Client: The target is the toxin of the YafQ-DinJ toxin-antitoxin system: MREVVLTASFKKDYKRLSRSGQHDMQRLQEVTTKLANDDFLDEKYRDHALIGNWQDCRECHIKPDWLLIYQLRENELILVRTGSHSDLF

The starting nanobody, numbered sequentially like the target, is: QVQLQESGGGLVQPGGSLRLSCAASGFTISTEHMSWVRQAPGEGREWVSSITSTTRYIYYADSVKGRFTIARDNVKNTLYLLMDSLKSDDTAVYYCARLFIILGDSSWGQGTQVTVSS

Consultant: Every structure and every effect on binding here is computed, not measured.

Client: Tell me if T54H with Y57W, in the binder's CDR2, compromises binding.

Consultant: Yes, predicted binding is compromised, so the starting design remains the parent sequence. Both replacements add ring bulk, but neither design has a reliable placement on the target, so contacts can't explain the loss.

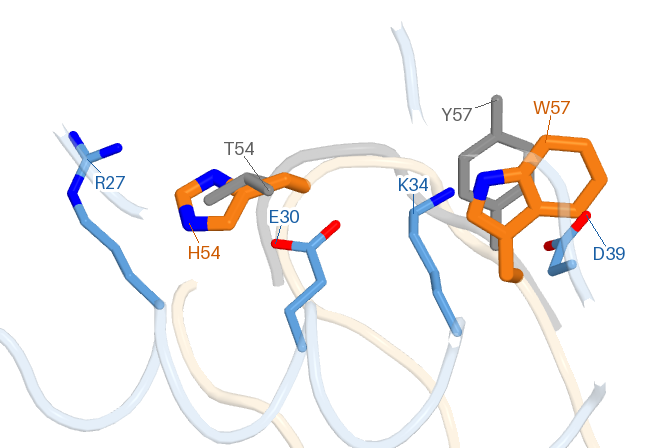
T54H and Y57W, with old side chains in gray, new ones in orange, and target Arg27, Glu30, Lys34 and Asp39 in blue. These views use one predicted model apiece and draw its polar contacts as dashes; the text counts only contacts that most of the models share.

Client: Any binding benefit from R98K with L99R in CDR3?

Consultant: None. The pair is a predicted liability and is dropped. It keeps a positive charge at 98 and adds another in place of a hydrophobic leucine, with no dependable pose emerging.

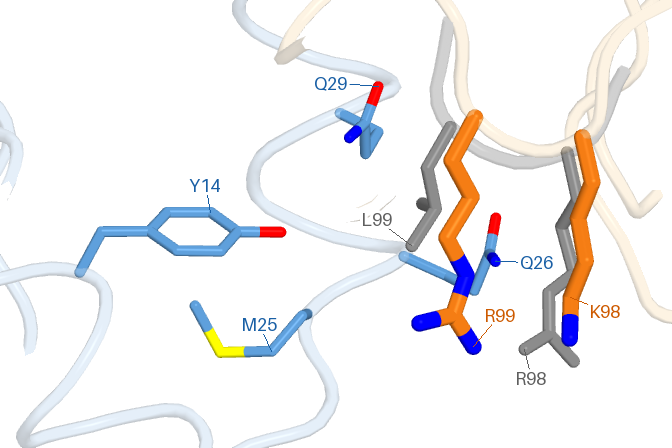
R98K and L99R, with target Tyr14, Met25, Gln26 and Gln29.

Client: Do S53K, Y59F and I102F undermine the parent sequence against the target?

Consultant: Yes, they are predicted to undermine it and aren't kept. CDR2 gains a charge and loses hydroxyls, while CDR3 gains a ring. The binder's placement stays uncertain, and no single replacement can be blamed.

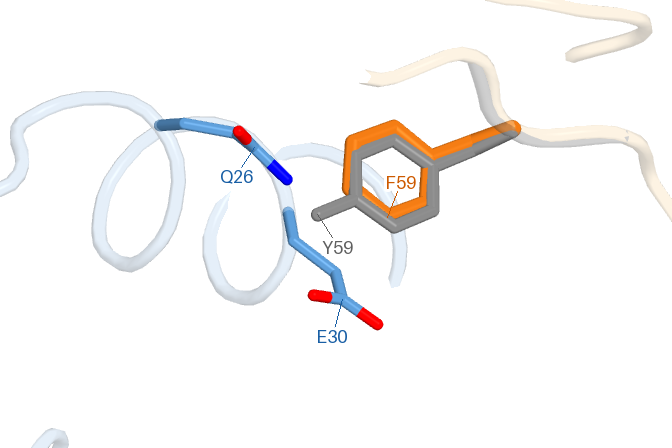
Y59F, with the old binder laid onto the new pose, and target Gln26 and Glu30.

Client: Do H33R, I102H and L103W make this a weaker binder?

Consultant: Yes, weaker in the prediction, so the parent sequence stands. CDR1 takes a long cationic side chain and CDR3 trades aliphatic residues for rings, but there is still no trustworthy interface to interpret.

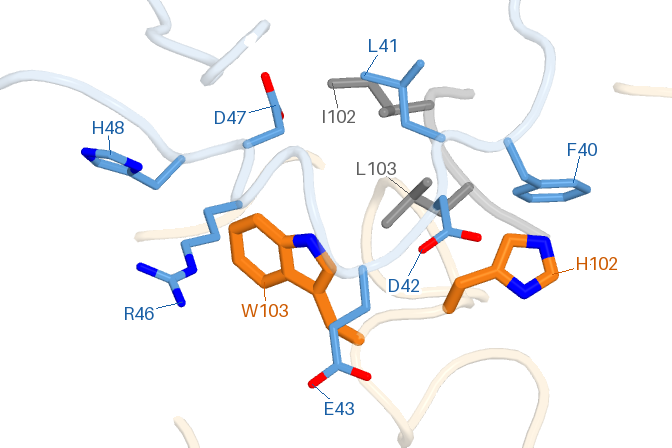
I102H and L103W, with the old binder laid onto the new pose, and target residues including Phe40, Leu41, Arg46 and His48.

Client: Tell me if S53G alone compromises binding.

Consultant: No, predicted binding is about the same, and the parent sequence keeps Ser53. Glycine removes a hydroxyl and loosens the CDR2 backbone, but without a settled pose this says little about serine's role at an interface.

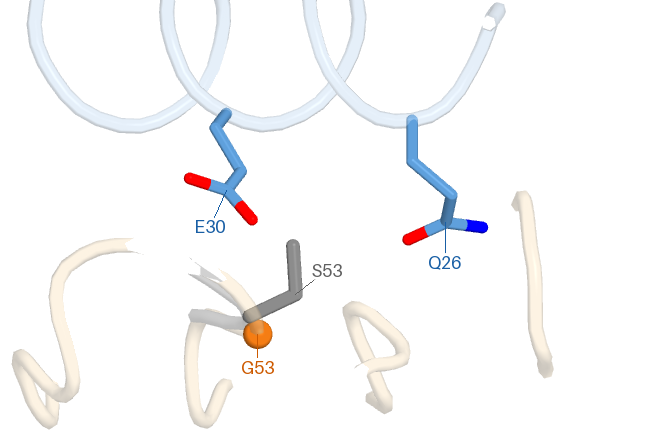
S53G, with target Gln26 and Glu30.

Client: Any benefit from T31I with L99T?

Consultant: None. It's a computed liability and is set aside. CDR1 becomes more hydrophobic and CDR3 more polar, while the binding geometry remains unresolved.

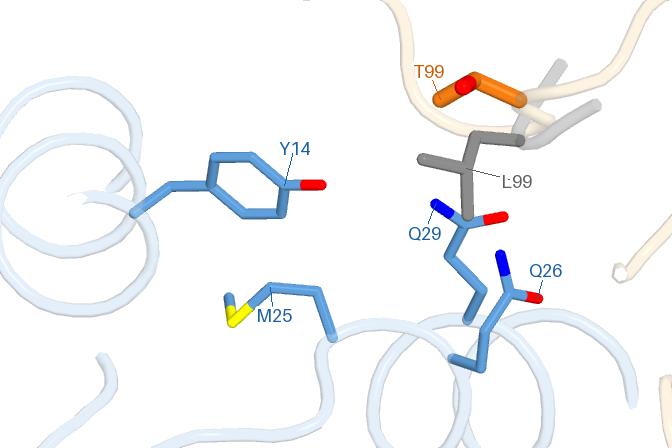
L99T, with target Tyr14, Met25, Gln26 and Gln29.

Client: Does the step combining H33L, T55Y, F100N and L103T undermine the parent sequence?

Consultant: No, it improves predicted binding and becomes the new parent sequence. A defined pose appears. In CDR1, Leu33 rests against target Gln29. In CDR3, Thr103 meets target Tyr14, and Asn100 grazes both of those target residues. Tyr55, in CDR2, makes no consistent contact. Smaller side chains at 100 and 103 may let CDR3 settle against the target's helices, but the replacements arrive together and none can take the credit.

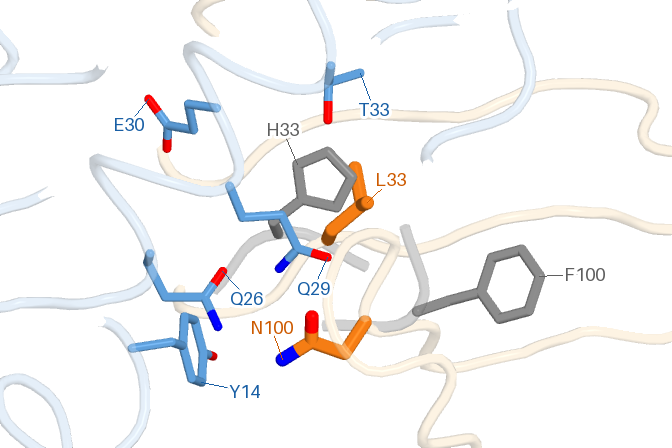
H33L and F100N, with target Tyr14, Gln26, Gln29, Glu30 and Thr33.

Client: Do S53G, Y57E, L99E and I101E make it a weaker binder?

Consultant: Yes, far weaker by prediction, and they are discarded. The defined pose is lost. In the parent sequence, Ser53 hydrogen-bonds to target Glu30, Tyr57 leans on target Lys34, and Leu99 brushes target Gln29. Binder Ile101 lies across target Gln29, Thr32 and Thr33, with a backbone hydrogen bond to Gln29. Burying a carboxylate there is plausibly costly, since it must shed water, though the other replacements may contribute.

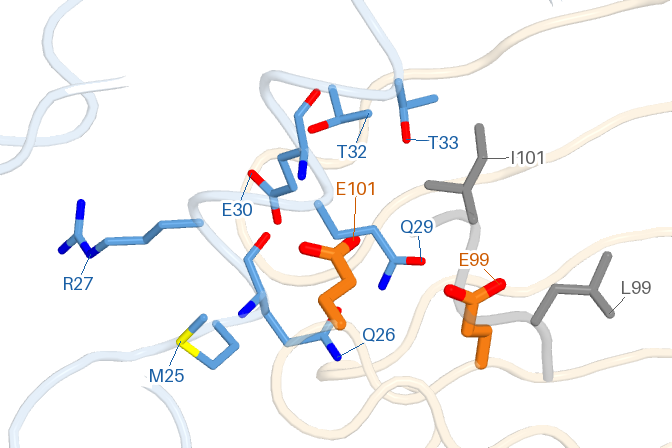
I101E and L99E, with the variant laid onto the earlier design's pose, and target residues including Gln29, Glu30, Thr32 and Thr33.

Client: Tell me if Y57W with N100T compromises binding.

Consultant: Yes, modelled binding is severely compromised, and neither is kept. Binder Tyr57 sits against target Lys34 and binder Asn100 only skims target Tyr14 and Gln29, yet the variant can't be placed reliably. A larger indole might crowd its site, or a branched threonine might reshape CDR3; this step can't separate them.

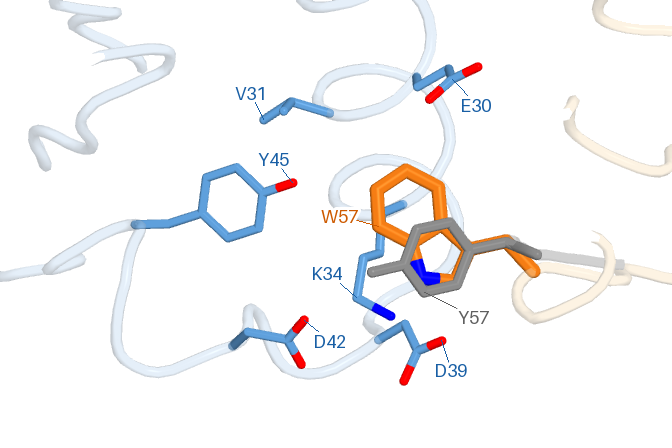
Y57W, with target residues including Glu30, Lys34, Asp39 and Tyr45.

Client: Any binding benefit from I101L with I102F in CDR3?

Consultant: Yes, a predicted benefit, and both carry forward. Leu101 keeps the backbone hydrogen bond to target Gln29 and contact with Gln29 and Thr32, but loses Thr33. Phe102 occupies isoleucine's place among target Phe10, Tyr14, Leu28, Gln29, Thr32 and Leu79, without reaching Leu6. An aromatic ring suits that largely hydrophobic patch, so the gain may reflect a better fit, as neither residue finds a new partner.

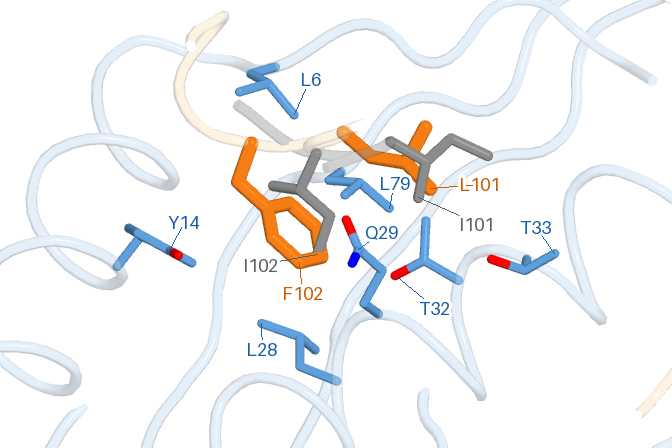
I101L and I102F, with target Leu6, Tyr14, Leu28, Gln29, Thr32, Thr33 and Leu79.

Client: Does T54L undermine what the parent sequence already does well?

Consultant: No, it builds on it in the predictions and is retained. Leu54 preserves threonine's backbone hydrogen bond to target Glu30 and adds packing against target Arg27 and Glu30. Nearby in CDR2, Thr52 gains a hydrogen bond to that glutamate and Tyr55 settles against it. Charged side chains have hydrocarbon stems, and leucine probably uses those to seat the loop more snugly.

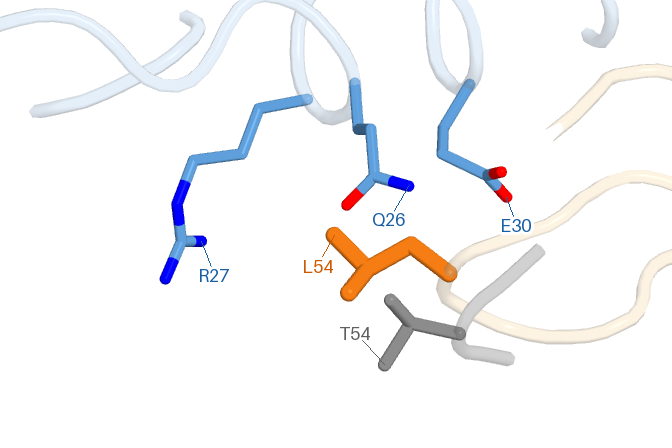
T54L, with target Gln26, Arg27 and Glu30.

Client: Do Y57L and F102M make this a weaker binder?

Consultant: No, a stronger one as modelled, and both join the parent sequence. Leu57 takes over tyrosine's contact with target Lys34. Met102 holds target Tyr14, Leu28, Gln29 and Thr32 but gives up Phe10 and Leu79. Meanwhile binder Leu101 gains target Val4 and Thr33 and stops packing against Gln29. Flexible methionine may let its neighbor shift, although the benefit could equally come from Leu57.

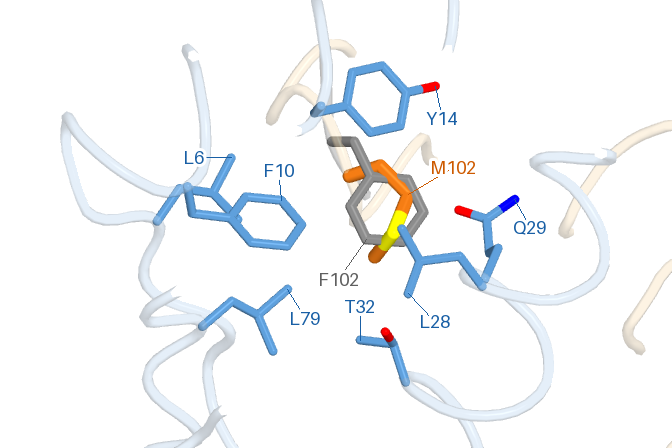
F102M, with target Leu6, Phe10, Tyr14, Leu28, Gln29, Thr32 and Leu79.

Client: Tell me if Y59F compromises binding.

Consultant: Yes, computed binding suffers, so Tyr59 stays in CDR2. Either ring lies against target Thr33, Lys34, Asn37 and Asp39, but only tyrosine hydrogen-bonds to Asp39, in a target loop. Because this step removes just the hydroxyl, it is good evidence that the bond to the carboxylate matters.

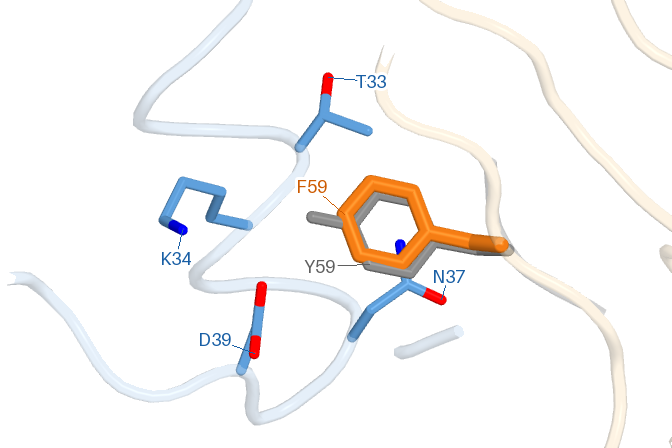
Y59F, with target Thr33, Lys34, Asn37 and Asp39.

Client: Any benefit from E32N, L99I and M102F together?

Consultant: None. The set is a predicted liability and isn't adopted. Phe102 recovers target Phe10 and Leu79, while binder Leu101 loses target Val4 and Thr33. Ile99, like leucine, only brushes target Gln29, and CDR1 position 32 has no persistent contact before or after losing its charge. These traded contacts don't clearly explain the decline.

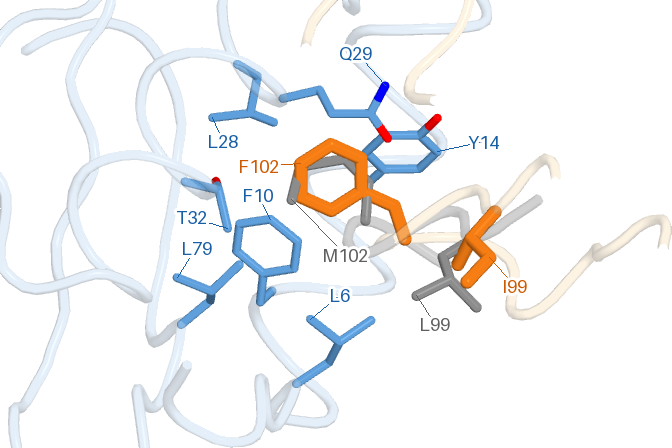
M102F and L99I, with target residues including Phe10, Tyr14, Leu28, Gln29 and Leu79.

Client: Do L99I and M102F undermine the parent sequence when they come with S106N?

Consultant: No, this combination builds on its predicted binding and replaces it. Phe102 again reaches target Phe10 and Leu79, and Ile99 stays marginal. Binder Leu101 again loses target Val4 and Thr33, but now regains packing against Gln29. CDR3 position 106 has no lasting contact as serine or asparagine. The contrast with the previous step lies in keeping binder Glu32, adding Asn106, or both, perhaps through an indirect effect on loop shape.

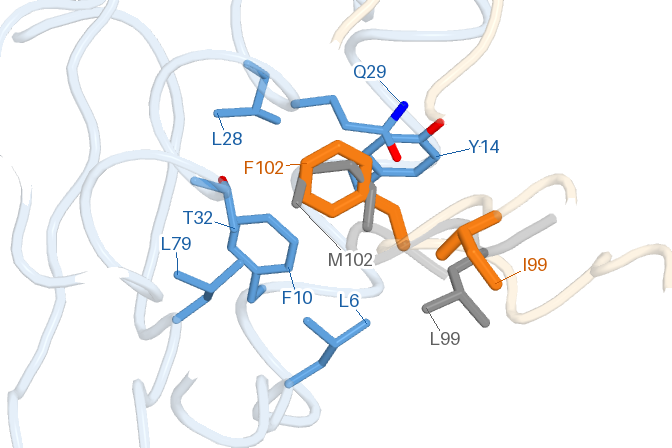
M102F and L99I, with target residues including Leu6, Phe10, Gln29, Thr32 and Leu79.

Client: Do T31Y and L57Y make it a weaker binder?

Consultant: Yes, it's expected to be weaker, so Thr31 and Leu57 remain. Position 31 in CDR1 keeps its backbone hydrogen bond to target Gln26, and position 57 still meets target Lys34, so the contacts offer no explanation. A preference for Leu57 would agree with the earlier Y57L step, but neither step isolates it.

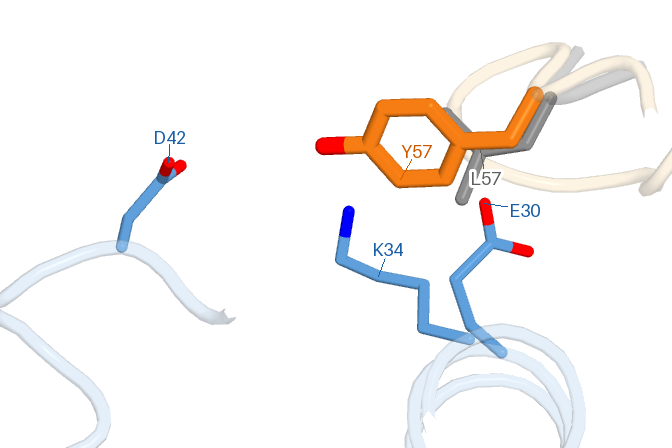
L57Y, with target Glu30, Lys34 and Asp42.

Client: Tell me if L54F with Y59L compromises binding.

Consultant: Yes, predicted binding falls sharply, and the pair is rejected. Phe54 touches target Arg27 but loses both packing and the backbone hydrogen bond with Glu30. Leu59 retains target Thr33 and Asp39, but loses Lys34, Asn37 and the hydrogen bond to Asp39. Binder Ser53 and Tyr55 also lose their backbone bonds to target Glu30, and binder Thr52 leaves target Thr33. New contacts from binder Trp47, Tyr55 and Leu57, to target Asn37, Arg27 and Glu30 respectively, don't compensate. CDR2 seems to slip from its seat around the glutamate.

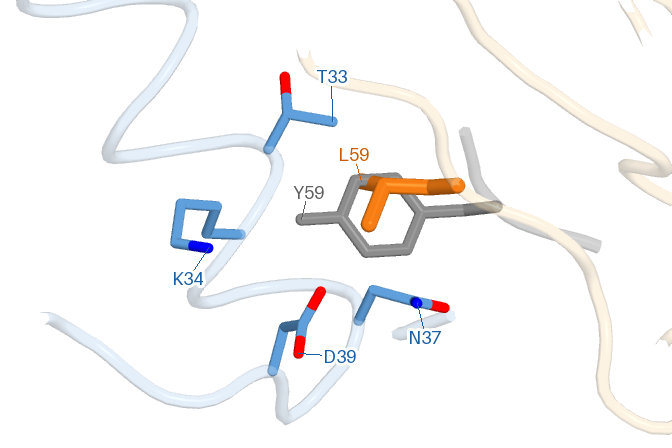
Y59L, with target Thr33, Lys34, Asn37 and Asp39.

Client: Any binding benefit from S53G with L54R?

Consultant: None. It's a modelled liability, and the parent sequence stands. Gly53 keeps the backbone hydrogen bond to target Glu30 but lacks the one from serine's hydroxyl. Arg54 maintains leucine's contacts with Glu30 and forms a salt bridge with target Asp24, but packing against target Arg27 gives way to a close approach of positive charges. That repulsion, the missing hydroxyl, or both may outweigh the bridge.

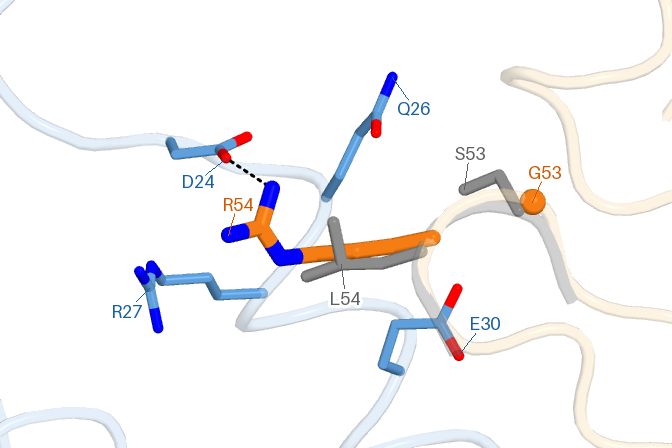
S53G and L54R, with target Asp24, Gln26, Arg27 and Glu30.

Client: Do S53E, L54F, Y59H and N100R undermine what the parent sequence does well?

Consultant: Yes, they are predicted to undermine it badly. Glu53 abandons serine's bonds to target Glu30, possibly through charge repulsion, and instead contacts target Gln26 and hydrogen-bonds to Gln29. Phe54 leaves target Arg27 and Glu30, merely grazing Gln26. His59 still bonds to target Asp39 but loses Thr33 and Lys34, and Arg100 loses asparagine's faint contacts. Backbone hydrogen bonds from binder Thr31, Tyr55 and Leu101 vanish too, suggesting a disturbance across all the CDRs.

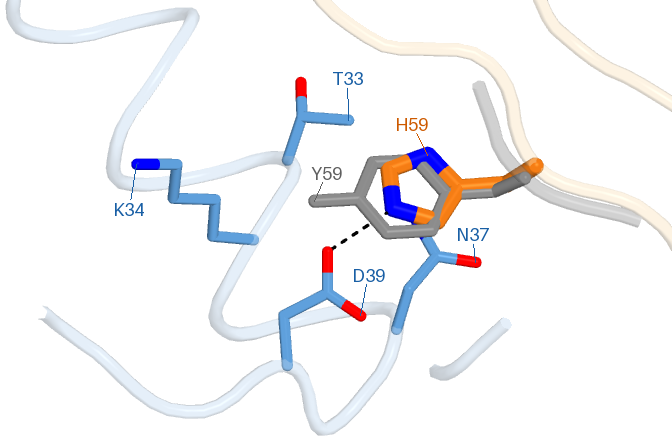
Y59H, with target Thr33, Lys34, Asn37 and Asp39.

Client: Which design comes out best overall?

Consultant: The one from the L99I, M102F and S106N step. Its predicted binding is far better than the starting design's, and its interface is modelled with confidence. It carries H33L, T54L, T55Y, Y57L, L99I, F100N, I101L, I102F, L103T and S106N.

Its sequence is: QVQLQESGGGLVQPGGSLRLSCAASGFTISTELMSWVRQAPGEGREWVSSITSLYRLIYYADSVKGRFTIARDNVKNTLYLLMDSLKSDDTAVYYCARINLFTGDNSWGQGTQVTVSS

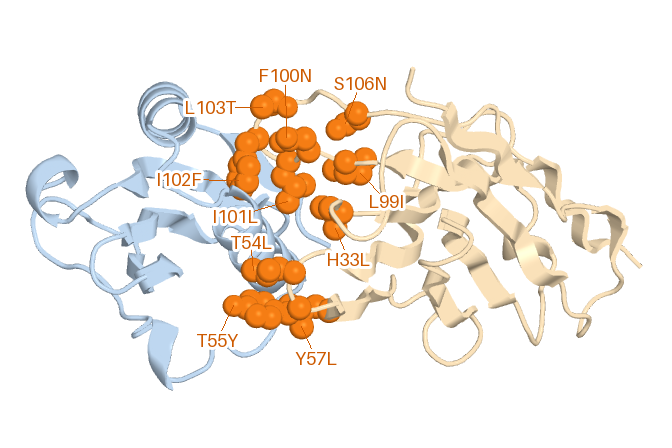
The whole final complex, with the target in pale blue, the binder in pale orange and side chains that differ from the start as orange spheres.

Client: What does this target want from a binder?

Consultant: The predictions favor a CDR2 that surrounds target Glu30 with hydrogen bonds, through the side chains of Thr52 and Ser53 and backbone bonds at 53 to 55. They favor leucine at 54, against target Arg27 and Glu30, and tyrosine at 59, with its hydroxyl reaching target Asp39. Those choices have the clearest support, from single replacements.

In CDR3 they favor hydrophobic side chains at 101 and 102: leucine against target Gln29 and Thr32, and phenylalanine, or methionine in some combinations, in the patch around target Tyr14 and Leu28. Around these, binder Thr31, Leu33, Leu57 and Thr103 meet target Gln26, Gln29, Lys34 and Tyr14 respectively, and framework Trp47 meets target Met1.

The predictions disfavor removing the hydroxyl of binder Tyr59. On the less certain evidence of combined replacements, they also disfavor charges at binder positions 53, 99 and 101, arginine or aromatic rings at 54, and tryptophan at 57.